# Substitutions in an antibody Fv modelled against a Shouchella PRD domain-containing protein

The target was a PRD domain-containing protein from Shouchella.

Target sequence: MELYTRLQILKEAGTITDKAYRVTTQVVDEQVPDHLHENYAMLVTHLAMALTRIEQNEALTGPGDAVMEEVLASPHLPAAKEAVEKIESLVGEPLPKEEQQFLYMHFVSTFSSVS

Starting Fv, with heavy and light chains each numbered sequentially: VH: EVQLVESGGGLVQPGGSLRLSCAASGFFSNFPAINWVRQAPGKGLEWVGEITNIDYRVTTHYAESVKGRFTISRDDSKNSLYLQMNSLKTEDTAVYYCARIPTGNPVLILPDPHDHPWGQGTTVTVSS VL: DIVMTQTPLSLSVTPGQPASISCKSSQSLLYAKRFTLLNWVLQKPGQSPQRLIYEASKRASGVPDRFSGSGSGTDFTLKISRVEAEDVGVYYCMQSYEGITFGQGTKLEIK

Predicted structure:
């Protein structure tokens, strides 16, 4: 399933907002190679949901300490931070800490699976 | 690959309580929906309830036969799920499985995992 | 609750012959106009259940291609093109549209 179709389904179902759909679509355009769309399916889904929570001022508990220890030790962490910084530029502000950590986890997991 | 292992089964008297555990070998964020399913001796499969975790938002649902008596919970620090069973009846006698089964929600369906969806089971016997 | 009805409840098959199991749901299992949330599960003797088919027709990892699922809406079929001795067990259809409901099961035996 193509990432754009996935995001459209999430928007139609009311799972994500119009703004989250638009920003995540732009992230796919700019950061996801065409041949890796399936590999990014989990990340793109959870990114759109993170942006929806932020828009709605909903708190996230975030990943637990054991998960974050693994994420912070990953060789992919610098790339994950760079990817999140680009998303913050598109949103126009820094993301809450718990949402940053959540996205680091997903980017690290995705980058590990494609490398 | 991720494996699910149930434990905590045993013999208990009617009206008693018992807590079952389901331990996972991976991150629970990769298993957004976990279900408890039971099988009475010589009978078919019966759903007990589900716990979903979508981006750390936890929701539970229960079959009518156990609602108000059973509670599903999770402990992320131990990668574990629990089924607390109270006010047990003889008809609760069964093998209890935990299983990864995505249910009707686009987030749960779209990233459908492909690995081992069922544990090996733990036996609960409710008898005087 | 969504009711799942299987037929037959018991099936005795000569090895190498085909087998077919029918499952009907009390309402459509088509979700979001795209996903048919019907599953087939096999429980071999003395074993825990294992997933065979998801989304009505998709084989789970490691499932031989002699197993095929079909159907839409409320009517579904599991077919085994050539039954082997290792296929014995109880087959359940299972909806995951709203909660989970199992059919009664179909016991497959070798003649």
């Amino acid at each position: 399933m193509e990432l754009y179709t996935r995001l459209q389904i999430l928007k139609e179902a009311g799972t994500i907002t119009d703004k989250a759909y638009r920003v995540t679509t732009q992230v796919v355009d700019e950061q996801v190679p065409d041949h890796l769309h399936e590999n990014y399916a989990m990340l793109v889904t959870h990114l759109a949901m993170a942006l929806t929570r932020i828009e709605q001022n909903e708190a996230l508990t975030g990943p637990g300490d054991a998960v974050m220890e693994e994420v912070l030790a990953s060789p992919h962490l610098p790339a994950a931070k760079e990817a999140v910084e680009k998303i913050e530029s598109l949103v126009g502000e820094p993301l809450p800490k718990e949402e940053q950590q959540f996205l680091y986890m997903h980017f690290v997991s995705t980058f590990s699976s494609v490398s | 690959e991720v494996q699910l292992v149930e434990s905590g089964g045993g013999l208990v008297q009617p009206g008693g309580s018992l807590r079952l555990s389901c331990a996972a070998s991976g991150f629970f964020s990769n298993f957004p929906a976990i279900n408890w399913v039971r099988q009475a001796p010589g009978k078919g499969l019966e759903w007990v309830g589900e716990i979903t975790n979508i981006d750390y938002r936890v929701t539970t649902h229960y079959a009518e036969s156990v609602k108000g008596r059973f509670t599903i919970s999770r402990d992320d620090s131990k990668n574990s799920l629990y089924l607390q069973m109270n006010s047990l009846k003889t008809e609760d006698t069964a093998v209890y499985y935990c299983a990864r089964i995505p249910t009707g929600n686009p987030v749960l369906i779209l990233p459908d995992p492909h690995d081992h969806p069922w544990g090996q089971g733990t036996t609960v016997t409710v008898s005087s | 609750d969504i009711v799942m009805t299987q037929t037959p409840l018991s099936l005795s098959v000569t090895p190498g012959q085909p087998a077919s199991i029918s499952c009907k749901s009390s309402q459509s299992l088509l979700y979001a106009k795209r996903f048919t949330l019907l599953n087939w599960v096999l429980q071999k003797p003395g074993q825990s259940p294992q997933r065979l088919i998801y989304e009505a027709s998709k084989r789970a990892s490691g499932v031989p291609d002699r197993f095929s699922g079909s159907g839409s809406g409320t009517d579904f079929t599991l077919k085994i093109s050539r039954v082997e001795a290792e296929d014995v067990g109880v087959y359940y259809c299972m909806q995951s549209y709203e909660g989970i409901t199992f059919g009664q099961g179909t016991k497959l035996e070798i003649k």

All structures and binding outcomes described here were computed predictions, and none was measured experimentally.

## CDR-H3, CDR-H2 and CDR-L1 at the target helices

Round 1 put leucine in place of heavy Pro111, in CDR-H3, and the Fv was predicted to bind far better. Proline had only grazed target Arg6, whereas leucine packed against Met42, Thr45 and His46 on a target helix. The pose shifted, bringing heavy Pro106 onto target Ala13 and heavy Leu110 onto target Ile9, while heavy Asp55 stopped packing against target His46. Both the longer side chain and release from proline's backbone constraint may have helped. This variant became the working design.

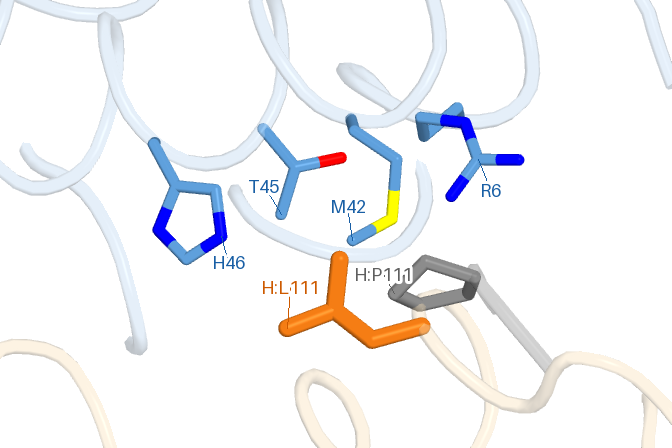
Leucine in place of heavy Pro111 near target Arg6, Met42, Thr45 and His46, with the old side chain gray, the new one orange and target residues blue. In every panel, a dashed line is a polar contact in that particular model; the description keeps to bonds found in a majority of the models.

With tryptophan in place of heavy Ile54, in CDR-H2, the round 2 variant underperformed the working design in predicted binding. Isoleucine had rested on target Met49, but tryptophan lay against target Thr45 in a shifted pose. Heavy Val107 also lost target Met49, and heavy Tyr56 left target Gly62 while gaining target His46 and His106. The bulky indole probably could not fit without displacing its neighbours, and isoleucine was retained.

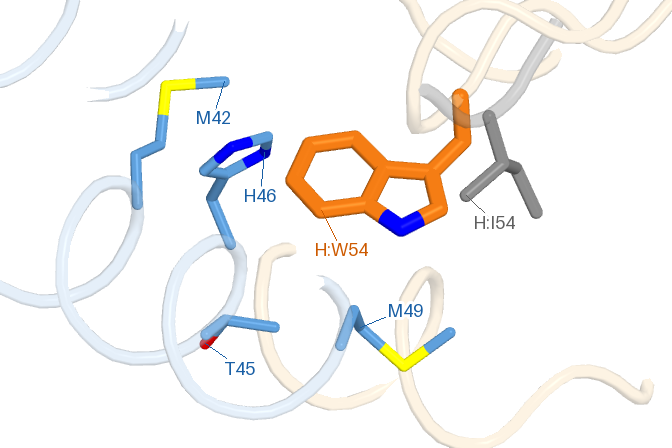
Tryptophan in place of heavy Ile54, with target Met42, Thr45, His46 and Met49.

In round 3, leucine in place of light Ala32, in CDR-L1, amounted to a large gain in predicted binding. Alanine had made no steady target contact, and leucine only brushed target Ile9 and Ala13. Elsewhere, heavy Asp55 regained its packing against target His46, and heavy Leu111 reached target Ala41. A larger nonpolar side chain may have suited this hydrophobic patch, although such light contact did not fully explain the size of the gain. The substitution was carried forward alongside heavy Leu111.

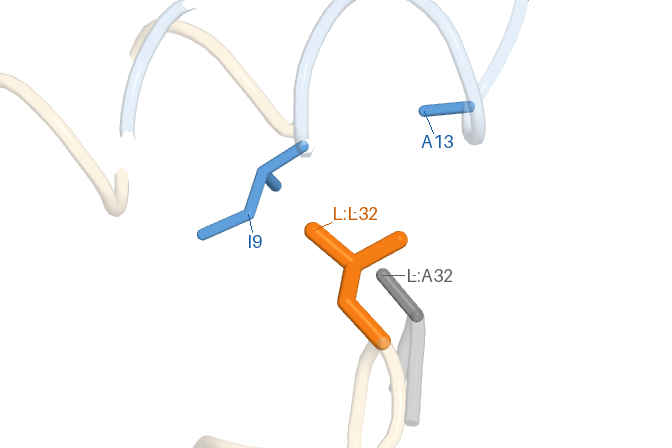
Leucine in place of light Ala32, with target Ile9 and Ala13.

The round 4 variant, with tyrosine in place of heavy Ile54, showed no clear gain or loss in predicted binding. Isoleucine's packing against target Met49 gave way to glancing contact with target His46 and Met49. Heavy Asp55 lost its hydrogen bond to target His46 and some packing, while heavy Tyr56 gained contact with target His46 and Met105 and a hydrogen bond to target His106. These changes may have roughly cancelled, and the working design kept isoleucine.

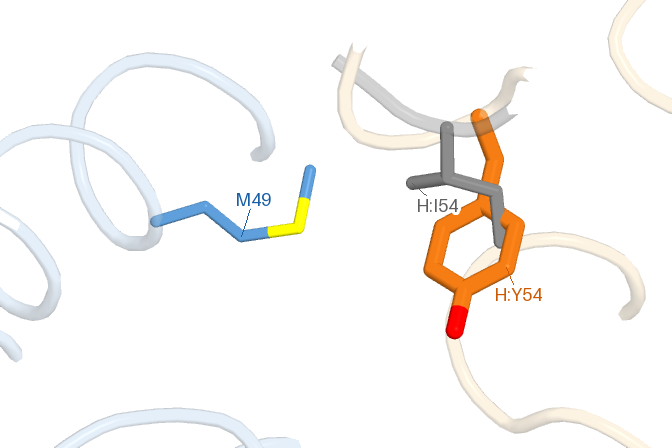
Tyrosine in place of heavy Ile54, with target Met49.

## Nonpolar and charged contacts of the heavy chain

When round 5 put glutamate in place of heavy Leu110, in CDR-H3, predicted affinity fell sharply. Leucine had nestled against target Met1, Ile9 and Leu10 and formed a backbone hydrogen bond to target Arg6. Glutamate kept only the hydrogen bond, and the CDR-H2 contacts also rearranged. A carboxylate was probably a poor match for this nonpolar surface, since burying a charge without a partner is costly. Leucine stayed.

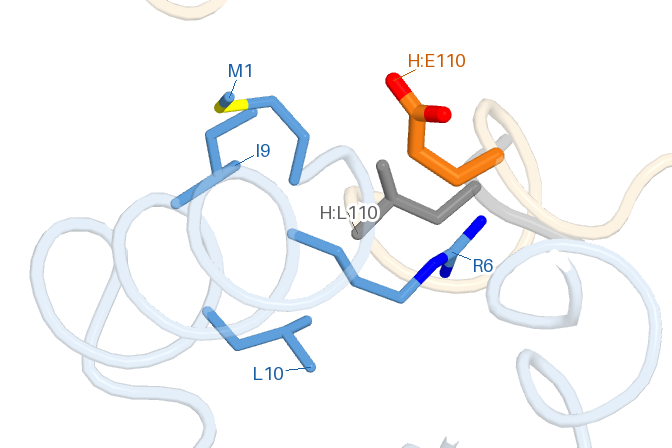
Glutamate in place of heavy Leu110, with target Met1, Arg6, Ile9 and Leu10.

Upon introduction of methionine in place of heavy Pro106 in round 6, the complex was predicted to form far less readily. This CDR-H3 proline had packed against target Ala13. The variant could not be placed reliably on the target, so no new contacts were available to explain the loss. One possibility was that the rigid proline ring helped to shape the loop. The substitution was discarded.

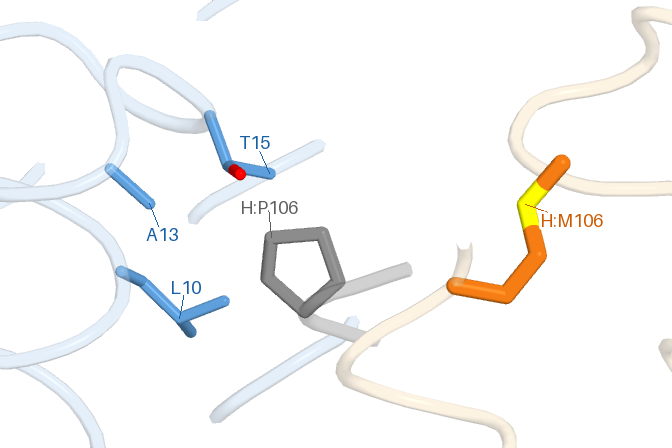
Methionine in place of heavy Pro106, with the variant laid onto the earlier design's pose beside target Leu10, Ala13 and Thr15.

Round 7 put alanine in place of heavy Asp55, in CDR-H2, and the Fv was predicted to bind worse. Aspartate had formed a salt bridge with target Arg53 and a hydrogen bond to target His46, packing against both and against target Phe102. Alanine touched only target Met49, and heavy Tyr56 moved from target Leu60, Gly62 and Pro63 to target His46, Met105 and His106. A methyl group presumably could not replace the polar pairing, and aspartate was kept.

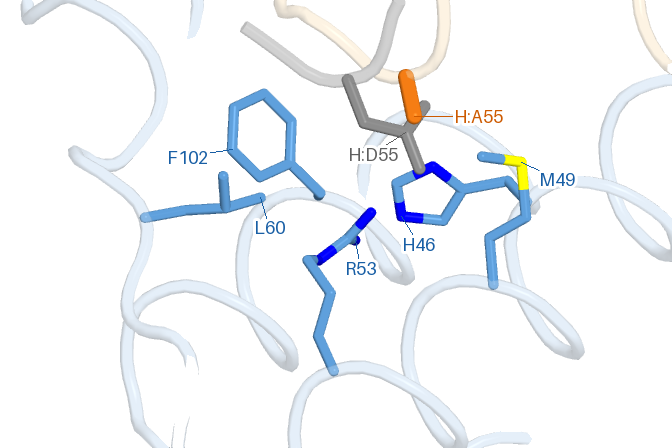
Alanine in place of heavy Asp55, with target His46, Met49, Arg53, Leu60 and Phe102.

## Along the CDR-H3 loop

With tyrosine in place of heavy Leu111, the round 8 variant fell short of the working design in predicted binding. Tyrosine preserved leucine's packing against target Ala41, Met42 and Thr45, exchanged target His46 for Arg6, and hydrogen-bonded to target Thr45 and the backbone of target Ala41. However, heavy Leu110 lost its backbone hydrogen bond to target Arg6. Accommodating the ring may have cost more than the added bonds returned, and leucine remained.

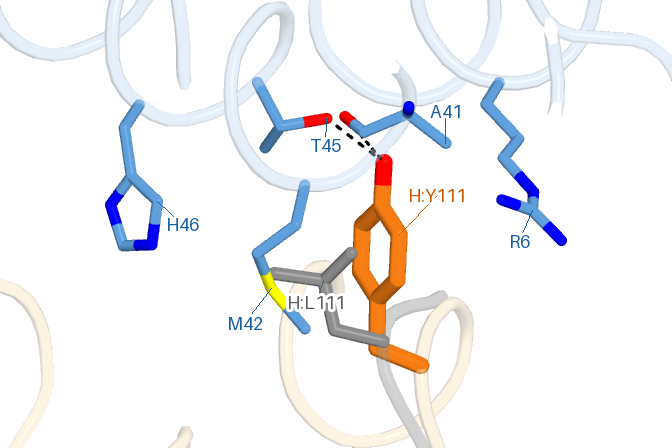
Tyrosine in place of heavy Leu111, with target Arg6, Ala41, Met42, Thr45 and His46.

In round 9, asparagine in place of heavy Asp112 registered as a loss for predicted binding. Neither residue contacted the target steadily, and the only change elsewhere was new packing of heavy Leu110 against target Arg6. The contacts did not explain the result, and the substitution was not adopted.

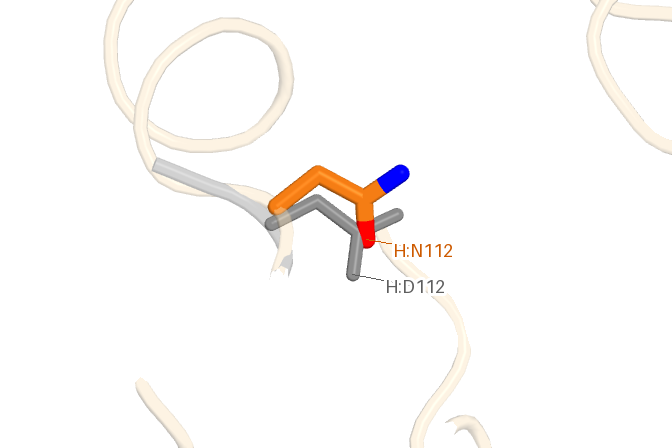
Asparagine in place of heavy Asp112, with no target residue near enough to be drawn.

The round 10 variant, with glutamate in place of heavy Asp112, was predicted to bind worse and was dropped. Like aspartate, glutamate had no steady target contact. Because asparagine had kept roughly the size and glutamate the charge, the loop may have needed both properties to hold its shape, although the contacts offered no evidence of this.

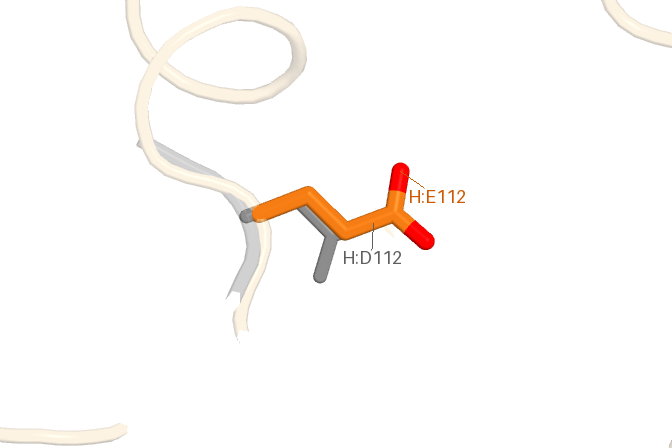
Glutamate in place of heavy Asp112, with no target residue close enough to appear.

When round 11 put tryptophan in place of heavy Leu110, computed affinity fell steeply. Tryptophan lay against target Arg6 and Ile9 but lacked leucine's contacts with target Met1 and Leu10 and its backbone hydrogen bond to target Arg6. Heavy Leu111 also lost target Ala41. Hydrophobicity alone therefore seemed insufficient, with the broad, flat ring probably fitting less well than a branched chain. The working design was unchanged.

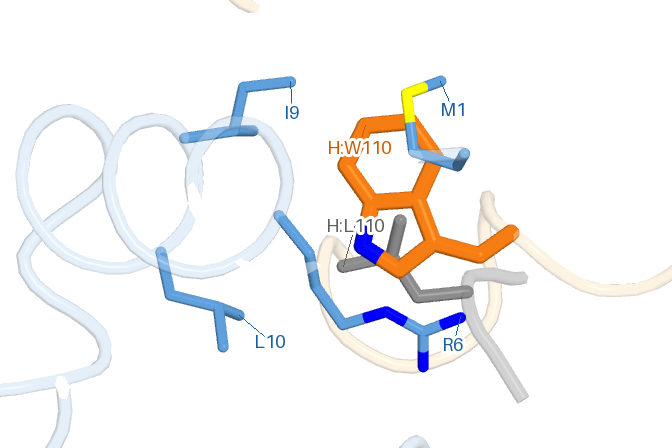
Tryptophan in place of heavy Leu110, with target Met1, Arg6, Ile9 and Leu10.

Upon introduction of glutamine in place of heavy Leu110 in round 12, the complex was predicted to form less readily. Glutamine kept the backbone bond to target Arg6 and the contact with target Leu10, and added packing and another hydrogen bond to that arginine, but it lost target Met1 and Ile9. Its lack of charge and partial packing may explain why it cost less than glutamate. Leucine was again retained.

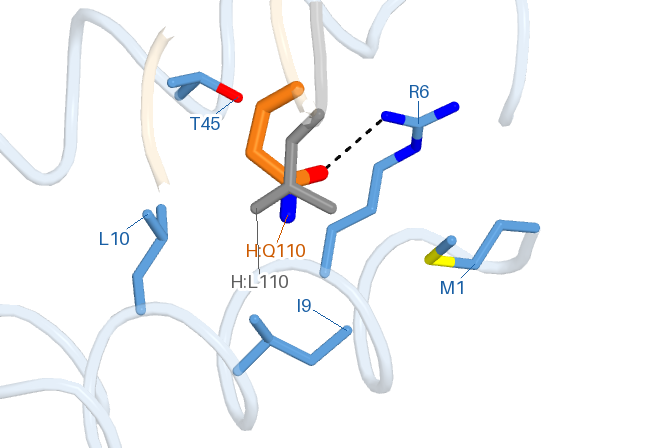
Glutamine in place of heavy Leu110, with target Met1, Arg6, Ile9, Leu10 and Thr45.

Round 13 put alanine in place of heavy Pro106, and the Fv was expected to bind far worse. Proline's contact with target Ala13 disappeared, and alanine found no steady partner. The pose shifted, and heavy Asp55 ceased packing against target Arg53 and Phe102. Large losses with both a small and a long replacement suggested that proline's hold on the backbone mattered, and proline stayed.

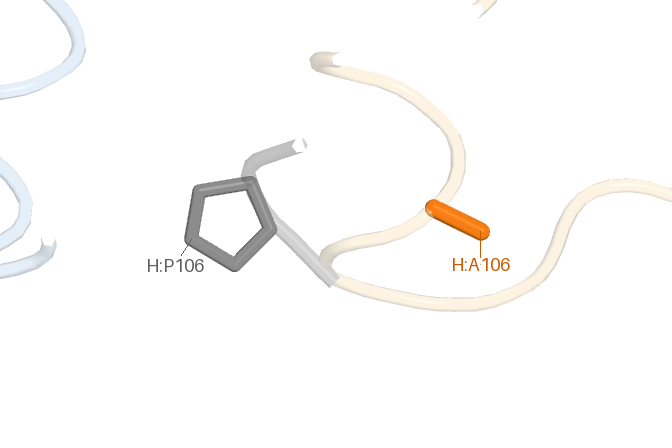
Alanine in place of heavy Pro106, with the old binder laid onto the new pose and no target residue near enough to be drawn.

With proline back in place of heavy Leu111, the round 14 variant trailed far behind the working design in predicted binding. Packing against target Ala41, Met42, Thr45 and His46 gave way to a faint contact with target Arg6. The pose shifted, and heavy Leu110 lost its backbone hydrogen bond to that arginine. This mirrored round 1 and indicated that light Leu32 could not compensate for proline here. Heavy Leu111 was kept.

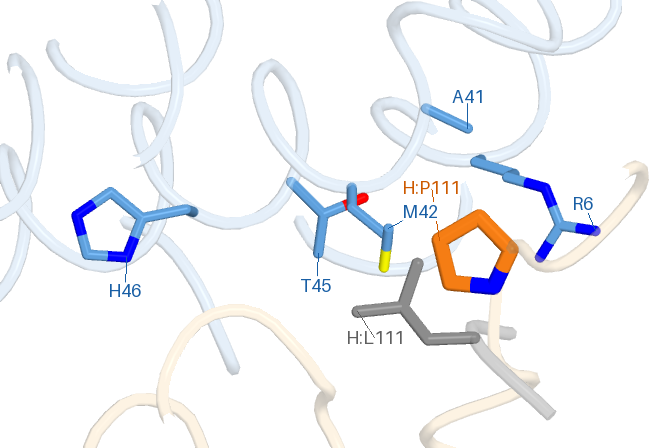
Proline in place of heavy Leu111, with target Arg6, Ala41, Met42, Thr45 and His46.

In round 15, asparagine in place of heavy Leu111 was about neutral for predicted binding. Of leucine's partners, asparagine kept only target Met42, but it added a hydrogen bond to target Arg6. Heavy Leu110 gained packing against the same arginine, while heavy Ile54 lost target Met49. Asparagine is close to leucine in shape and, unlike tyrosine and proline, spared the backbone bond of heavy Leu110, which may explain why it was tolerated. The working design kept leucine.

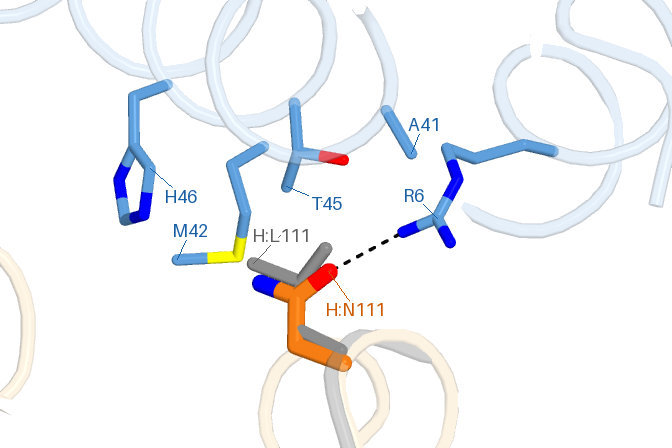
Asparagine in place of heavy Leu111, with target Arg6, Ala41, Met42, Thr45 and His46.

## CDR-L1 at the target's amino terminus

The round 16 variant, with lysine in place of light Arg34, was predicted to bind about as well as the working design. Arginine had leaned on target Ile9, whereas lysine lay against target Met1. Neither formed a salt bridge with the target, so one long side chain apparently packed about as usefully as the other. Arginine was retained.

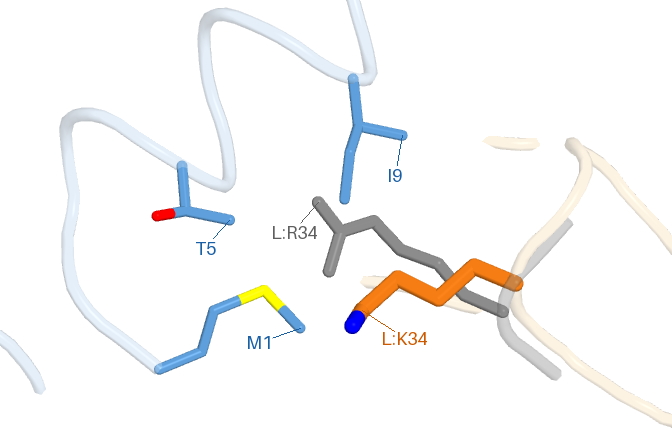
Lysine in place of light Arg34, with target Met1, Thr5 and Ile9.

## The interface as a whole

The best design overall was the round 3 variant, carrying leucine in place of heavy Pro111 and leucine in place of light Ala32. It was predicted to bind far better than the starting Fv, and its interface was modelled with confidence.

Final sequence: VH: EVQLVESGGGLVQPGGSLRLSCAASGFFSNFPAINWVRQAPGKGLEWVGEITNIDYRVTTHYAESVKGRFTISRDDSKNSLYLQMNSLKTEDTAVYYCARIPTGNPVLILLDPHDHPWGQGTTVTVSS VL: DIVMTQTPLSLSVTPGQPASISCKSSQSLLYLKRFTLLNWVLQKPGQSPQRLIYEASKRASGVPDRFSGSGSGTDFTLKISRVEAEDVGVYYCMQSYEGITFGQGTKLEIK

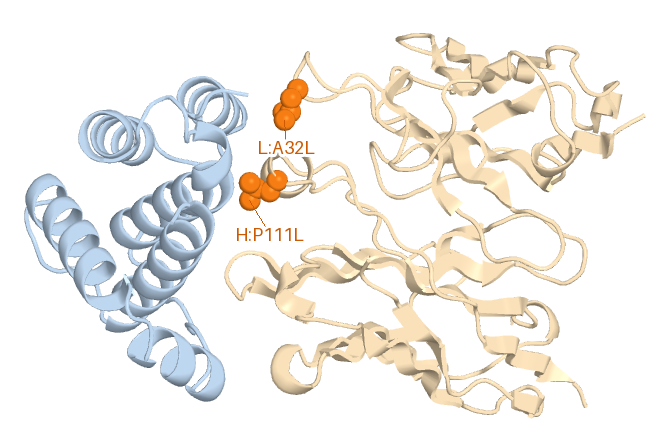
The whole final complex, with the target pale blue, the binder pale orange and the side chains that differ from the start shown as orange spheres.

The predictions favored an interface carried mainly by the heavy chain. In CDR-H3, they favored leucine at heavy position 110 against target Met1, Ile9 and Leu10, with its backbone bonded to target Arg6. Heavy position 111 suited a medium-sized side chain near target Met42, either leucine or asparagine. Heavy Pro106 and Asp112 were preferred to every replacement tried, possibly because they shaped the loop.

In CDR-H2, the predictions favored heavy Asp55 paired with target Arg53 and His46, and accepted isoleucine or tyrosine at heavy position 54. Heavy Tyr56 against the target loop from Leu60 to Pro63, heavy Arg57 paired with target Glu58, and heavy Val107 on target Met49 also formed part of the interface but were never varied. On the light chain, leucine was strongly preferred to alanine at position 32, and position 34 accepted arginine or lysine.

The predictions disfavored polar, charged or very bulky residues at heavy position 110, proline or tyrosine at heavy 111, tryptophan at heavy 54 and alanine at heavy 55. Overall, they favored closely fitting aliphatic side chains on the target's nonpolar patches over large aromatic rings, even when a ring added hydrogen bonds.